# Side-chain edits in a minibinder against FhuC

The target was the iron(3+)-hydroxamate import ATP-binding protein FhuC.

Target sequence: MYTLTNASFEIDGKKILSPTTLTFEPKKITTLLGHNGCGKSTLIKLLSRQNAPTEGDVFFNEQPLTSYSNLEFAHQVAYLPQNPPITDGVTVRELVCFGRYPWKGAFGRYSKDDYAIVDEAIEKVGLNAFSDRFVATLSGGERQRAWVAMLLAQQSQCILLDEPTSALDVAHQHELLALIRELNQSLGLTVIMVLHDVNMAAKFSDHLIALHSGKVIASGSPKDLMTPETLMQIYGMELALFKHPETGQPISYIP

Starting binder sequence: SEELLKKFEEKKEKAKKMMNEILKKFSIFENTEHIVLMMEFLYFEKKFLKKIENKDDDDDDDGLSDEDLDKMLDKFMKKYFKKLKKMLKKVK

The two are predicted to dock like this:
């Protein structure tokens, strides 16, 4: 899976991500935390190869990212940006079919097997009844599920999600993250995502990575990472903790 | 209408070649940007072909001439090829 070795990123001489060494576990959900401008999106863009590190190296499956062709990498990793666009006149099925591009190229002819993969992906995100509906007519939560289905149709080992819940209310955020957990468990997907809600991250992640000012300041399980001291470092405010009465997971609140 | 369809298919084939070049050279630059370009093309294609189909039926004249459809195609393709060329520059 991913390993970073002293990987950094600068724009116009300004350090956005300080030299960072990290290892991501396969088949786990790892969530990046921190306030806006802390380096979360920069880190995920290094993992998706959208940016090259200024210094250091990024590896995937023990190979440098630079050793993969673009199509080889798209077979391994899928990425969902923050606020994916909406275009009129595209159905859910058509959007999900575009996830086959690493296998069929642009405007390729889809086989019977491709359509079976697409229909299965739509079913796994709970949109089977909506397959022929236009994406523009869906709710925000339904549209996000449609884009997740497109990533599933890509059949990659790892999905990268840049703030997938940011435009959703709390109920739809919970539903989407529960779906991602189910896909992680049922398909053995590796998930690396950016969230800002620490309680949602703790509930739906195996590992947390906290960033502040372009540096990793803490990493570990939700239990180990969520302390008053660490949360003060991340958010710059006092947060108290208690245990969820049923799960025992840590929950933060403003005292 | 047959001339418009032939012109459209020629433009589509050029767009397909350019997009496949982008896919080969694209170093994961915003993984969905190429999907957006494919969605925009598909949407235009469906709209354009529907307008040609309606015109050729003579049952439903929506007020578009072959000249109007030709201008619509040229306007879209000019903008679309500009986006593809810009994206090809980014991946080099």
């Amino acid at each position: 899976m991913y390993t970073l070795t002293n990987a950094s990123f600068e724009i116009d001489g300004k350090k956005i991500l300080s030299p960072t060494t990290l290892t991501f576990e396969p088949k786990k959900i790892t969530t990046l935390l921190g306030h806006n401008g802390c380096g979360k999106s920069t880190l995920i863009k290094l993992l998706s190869r959208q940016n090259a590190p200024t210094e250091g190296d990024v590896f995937f499956n023990e190979q440098p990212l630079t050793s993969y062709s673009n199509l080889e990498f798209a077979h391994q990793v899928a990425y969902l940006p923050q606020n994916p666009p909406i275009t009129d006149g595209v159905t859910v099925r058509e959007l999900v079919c575009f996830g086959r591009y690493p296998w069929k190229g642009a405007f390729g002819r889809y086989s019977k097997d491709d359509y079976a993969i697409v229909d299965e992906a739509i079913e796994k995100v709970g949109l089977n009844a909506f397959s022929d509906r236009f994406v523009a007519t869906l709710s925000g939560g339904e549209r996000q599920r449609a884009w997740v289905a497109m990533l599933l149709a890509q059949q990659s080992q790892c999905i990268l999600l840049d703030e997938p819940t940011s435009a959703l209310d709390v109920a739809h955020q919970h539903e989407l993250l529960a779906l991602i957990r189910e896909l992680n468990q049922s398909l053995g997907l590796t998930v690396i995502m950016v969230l800002h809600d620490v309680n949602m991250a703790a509930k739906f992640s195996d590992h947390l990575i906290a960033l502040h000012s372009g540096k990793v300041i803490a990493s570990g399980s939700p239990k180990d990472l969520m302390t008053p001291e660490t949360l003060m470092q991340i958010y710059g405010m006092e947060l108290a903790l208690f245990k969820h009465p049923e799960t025992g997971q840590p929950i933060s609140y403003i005292p | 209408s047959e001339e418009l369809l032939k012109k459209f298919e020629e433009k589509k084939e050029k767009a397909k070649k350019m997009m496949n070049e982008i896919l080969k050279k694209f170093s994961i630059f915003e993984n969905t940007e190429h999907i957006v370009l494919m969605m925009e093309f598909l949407y235009f294609e469906k709209k354009f072909l529907k307008k040609i189909e309606n015109k050729d039926d003579d049952d439903d004249d929506d007020g578009l001439s072959d000249e109007d459809l030709d201008k619509m195609l040229d306007k879209f393709m000019k903008k679309y090829f500009k986006k593809l060329k810009k994206m090809l520059k980014k991946v080099k």

All structures and binding changes described here were predicted by computation, and none was observed experimentally.

## Helix 1 and the connecting loop

The first design made two edits in binder helix 1, L23→K and K25→L, and was strongly disfavored by the calculation relative to the starting template. L23 had rested against target Y101 and A106, while the backbone of K25 hydrogen-bonded to target N70. The variant could not be placed reliably on FhuC. A charge in leucine's nonpolar site may have been costly, but neither edit was tested alone.

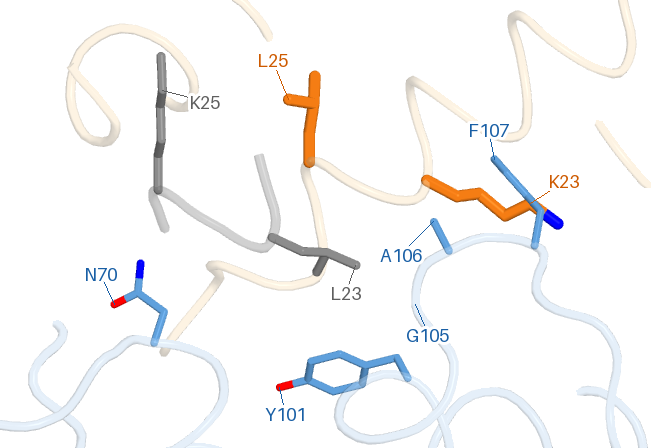
L23→K and K25→L laid onto the template's pose near target N70, Y101 and A106, with old side chains gray, new ones orange and target residues blue. In every panel, a dashed line is a polar contact in that particular model; the text goes by what most predictions agree on, which may be fewer bonds.

Pairing I28→Q in the binder's loop with M39→I in helix 2 made little difference, and the template stood. Position 28 exchanged packing against target S48, R49 and F73 for a hydrogen bond to the backbone of target V77. I39 kept methionine's contacts with target T87, V90 and F98 but did not reach W147.

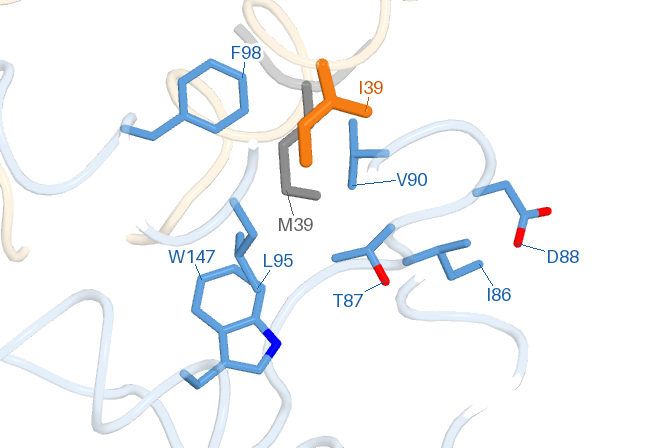
M39→I among target T87, V90, F98 and W147.

The calculation was indifferent to L23→H, which was not retained. Histidine lay against target Y101 and A106 as leucine had, suggesting that a largely uncharged ring could fill the site. The binder's loop also gained contacts with target Q50, A74 and Y79, without evident benefit.

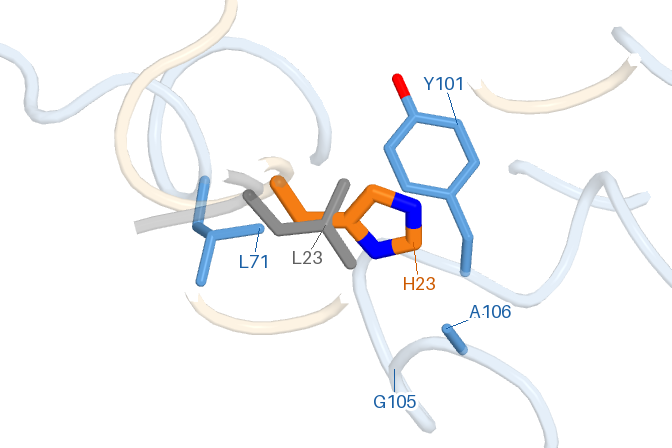
L23→H beside target Y101, G105 and A106.

Made alone, I28→Q was favored, and this design became the template. Where isoleucine had packed against target S48, R49 and F73, glutamine only grazed the surface around R49, F73 and V77, so the contacts did not explain the gain. The comparison did suggest that M39→I had offset this edit in the earlier pair.

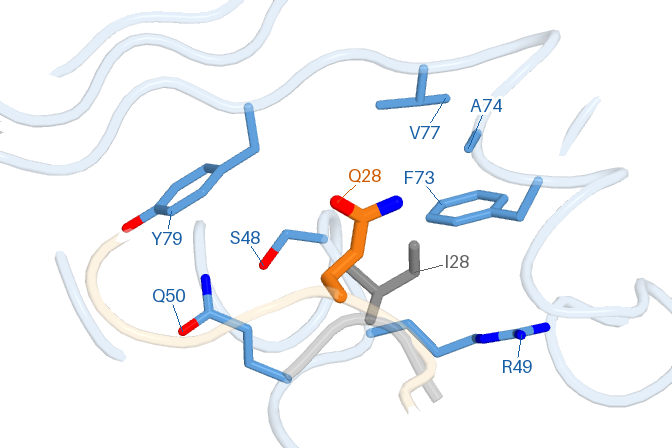
I28→Q near target S48, R49, F73 and V77.

## The helical faces and the loop between them

H34→L, early in binder helix 2, was neither favored nor disfavored, so histidine stayed. H34 had leaned on target Y101, whereas leucine found no lasting partner. That contact therefore appeared dispensable.

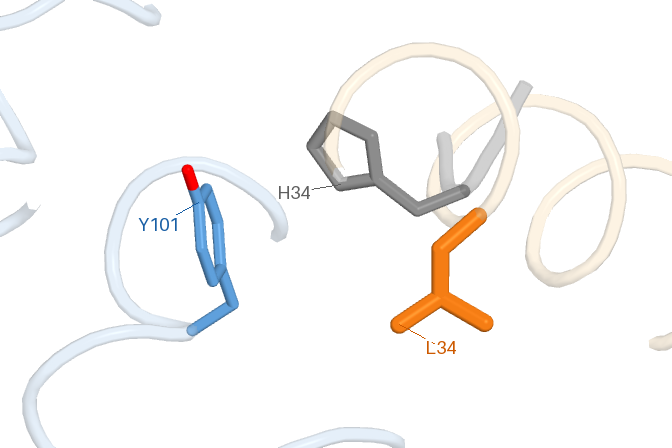
H34→L beside target Y101.

The next design carried M19→N in helix 1. It was disfavored and set aside. Both side chains met target A106 and F107, but binder H34 lost its contact with target Y101. A short, polar amide was probably a poorer partner than methionine for a methyl group and an aromatic ring.

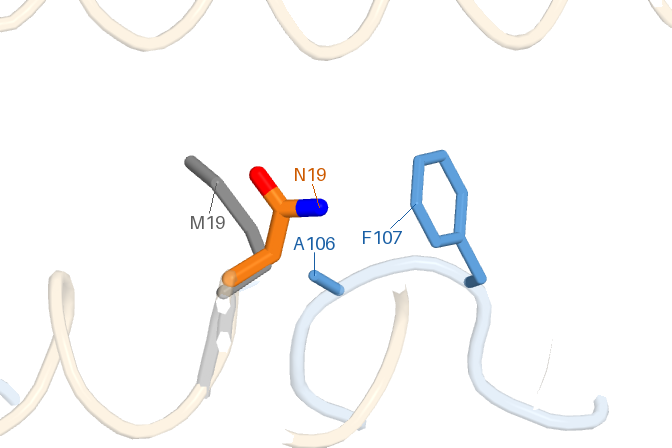
M19→N against target A106 and F107.

Two loop edits, F26→Y and E30→N, together proved neutral and were not adopted. Position 26 kept its backbone hydrogen bond to target N70. E30 had only brushed target Q50, whereas N30 lay against target A78 and Y79 and hydrogen-bonded to Q154. Losses elsewhere may have balanced this, since binder M19 no longer packed against target F107, nor binder K46 against target E94.

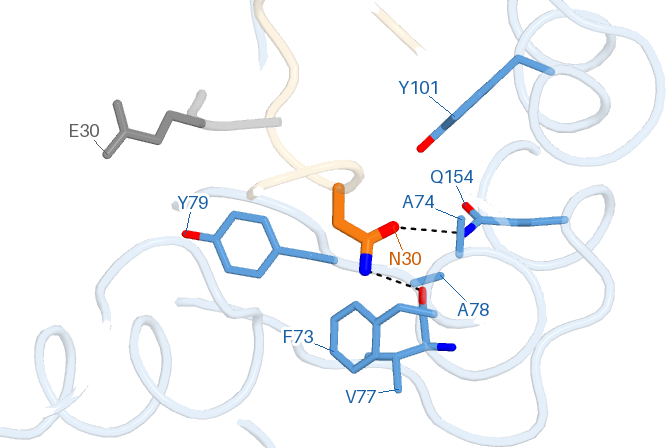
E30→N near target A78, Y79 and Q154, with the old binder laid onto the new pose.

K46→H in helix 2 was disfavored by the calculation, and the template kept its lysine. K46 had formed a salt bridge with target E94 and a hydrogen bond to the backbone of target G89. Histidine still touched E94 and hydrogen-bonded to it, but both of those earlier interactions were gone. The site seemed to need lysine's reach and dependable positive charge.

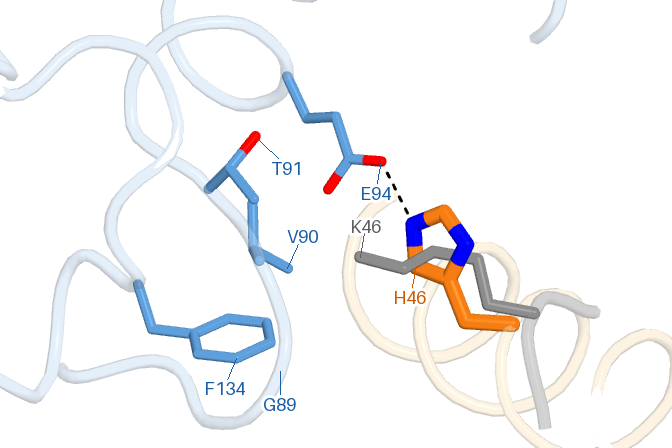
K46→H near target G89 and E94.

A design combining E30→D in the loop with I35→E in helix 2 was heavily disfavored and discarded. Position 30 skimmed target Q50 before and after. I35, however, had nestled among target F98, Y101, W147 and M150, of which glutamate retained only M150. Binder K46 also lost its packing against target E94. The likeliest cause was a carboxylate in a hydrophobic pocket, where shedding water is expensive, although I35→E was not isolated.

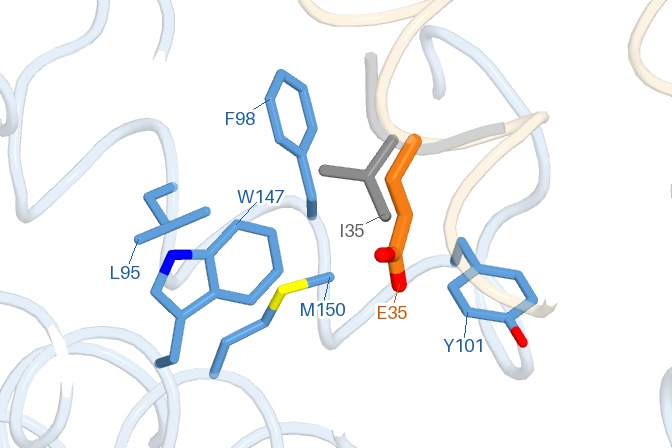
I35→E among target F98, Y101, W147 and M150.

## Around target R49, N70 and V90

With S27→R in the loop and Y43→F in helix 2, the prediction hardly moved, and the template was unchanged. Serine had lightly touched target R49, Q50 and N70. Arginine packed against R49 but brought like charges together, effects that may have cancelled. F43 kept tyrosine's contact with target G89 and gave up that with D88.

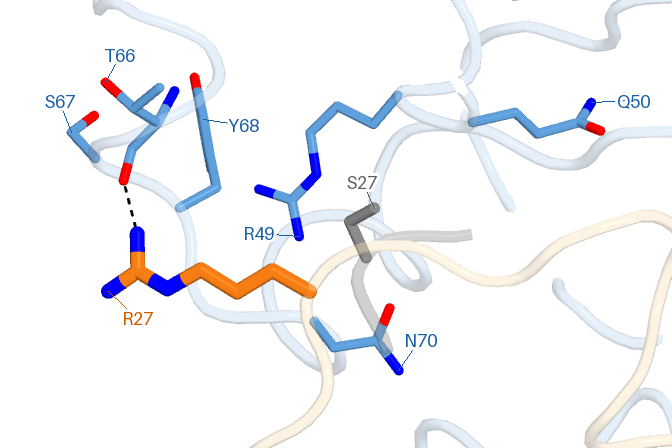
S27→R near target R49, Q50 and N70.

K24→D in helix 1 and Q28→W in the loop also gave a neutral result, and neither was carried forward. Position 24 bonded to target N70 through its backbone, so the bond survived the charge reversal. Tryptophan, despite its size, made only glancing contact with target R49 and Q50, a surface glutamine had likewise only brushed. Packing between binder K46 and target E94 was lost.

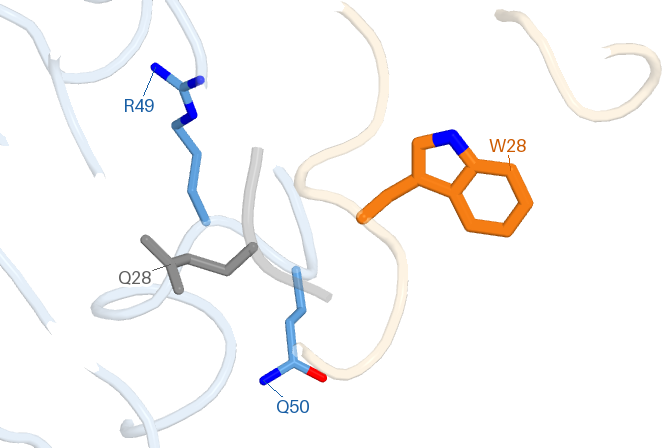
Q28→W near target R49 and Q50, with the old binder laid onto the new pose.

Two edits to alanine followed, F26→A in the loop and M39→A in helix 2. The calculation favored the pair, and both entered the template. A26 preserved the backbone hydrogen bond to target N70. A39 still met target T87, V90 and F98 but no longer reached L95 or W147, while binder Q28 settled against target Q50. Removing bulk may have let the binder seat more comfortably, but the contacts gave no clear explanation, and neither edit could be credited alone.

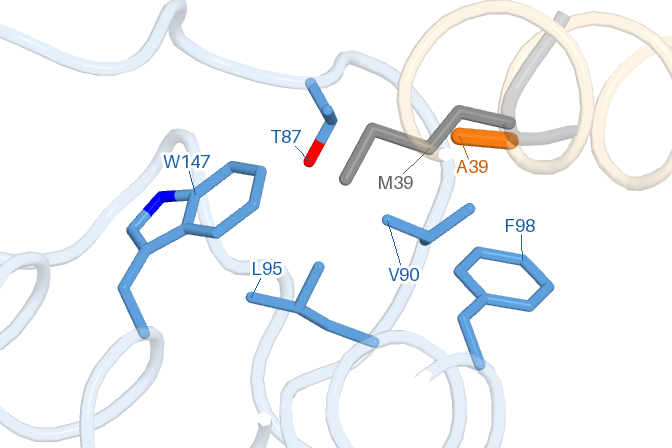
M39→A among target T87, V90, L95, F98 and W147.

## Helix 2 and the loop leading into it

V36→N and M38→K, both in helix 2, were together disfavored by a wide margin and dropped. N36 still lay on target P85, and K38 on target F98, A106 and F107, just as their predecessors had, although binder A39 lost target V90. The penalty therefore probably came from chemistry, with an amide and a charge now facing nonpolar surfaces. How the edits shared that cost was unresolved.

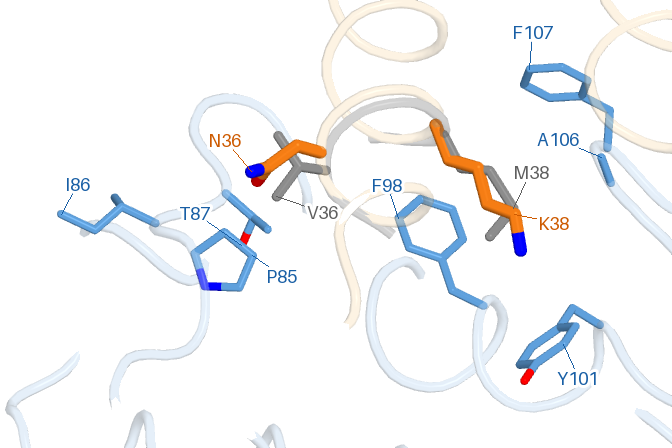
V36→N and M38→K near target P85, F98, A106 and F107.

The loop edit T32→M was favored by the calculation and joined the template. Threonine had contacted target P81 and W147. Methionine kept both and extended to P85 and M150, while binder Q28 gained packing against target F73. The longer, flexible side chain apparently covered hydrophobic surface that threonine could not reach.

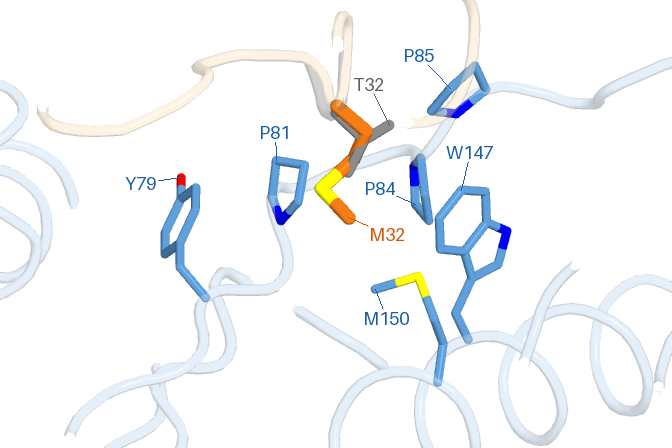
T32→M among target P81, P85, W147 and M150.

F41→H in helix 2 left the prediction essentially level, and phenylalanine remained. Either ring rested on target F107, suggesting some tolerance of polarity here. Binder L23 lost its contact with target G105 at no apparent cost.

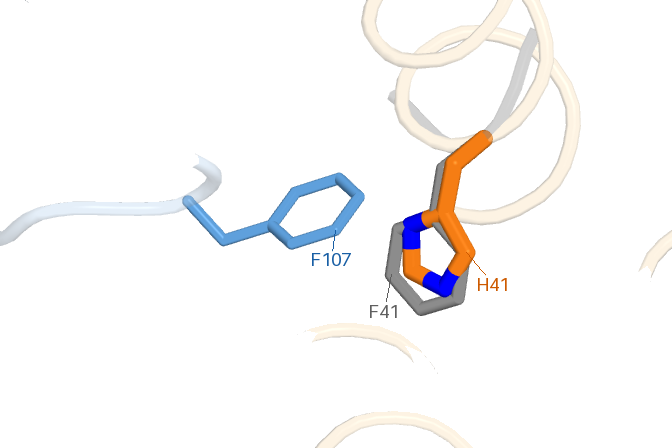
F41→H against target F107.

For L42→V with N54→D, both in helix 2, the calculation showed no preference, and the template was retained. Leucine had packed against target E94 and F98, whereas valine met V90 and F98, a plausibly even exchange. Position 54 had no persistent target contact in either form, and binder L23 again lost target G105.

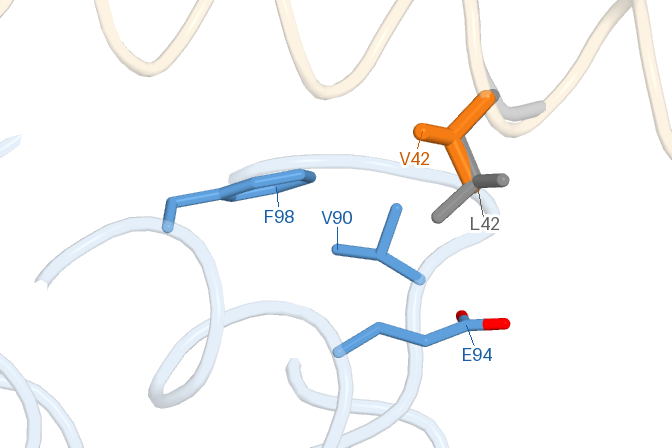
L42→V near target V90, E94 and F98.

## The interface as a whole

The best design overall was the template established by T32→M, which carried F26→A, I28→Q, T32→M and M39→A. It was strongly favored over the starting binder, and its interface was predicted with confidence.

Final binder sequence: SEELLKKFEEKKEKAKKMMNEILKKASQFENMEHIVLMAEFLYFEKKFLKKIENKDDDDDDDGLSDEDLDKMLDKFMKKYFKKLKKMLKKVK

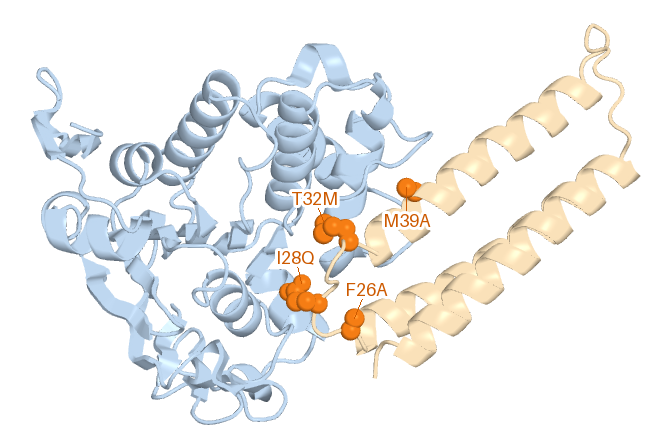
The whole final complex, with the target pale blue, the binder pale orange and the side chains from F26→A, I28→Q, T32→M and M39→A as orange spheres.

The predictions favored a binder that covered FhuC's hydrophobic surface with nonpolar side chains. Binder M32, I35 and V36 occupied the region formed by target P81, P85, F98, W147 and M150, with methionine preferred to threonine at position 32. Binder M19, L23 and M38 gathered around target A106 and its aromatic neighbors. Beside this core, a long, positively charged side chain at binder position 46 was preferred for reaching target E94 and the backbone of G89.

More contact was not always better. Glutamine was favored over isoleucine at binder position 28, as were alanines at 26 and 39 when introduced together. Positions 24 and 26, which had bonded to target N70 through their backbones, tolerated different side chains, as did 27, 34, 41, 42 and 43 in the combinations tried.

The calculations argued chiefly against charged or strongly polar side chains on the binder's hydrophobic face. Asparagine at 19 was disfavored alone, and every strongly disfavored design placed a charge at 23, 35 or 38, though always alongside another edit. The predictions thus favored keeping that face nonpolar, with lysine retained at position 46.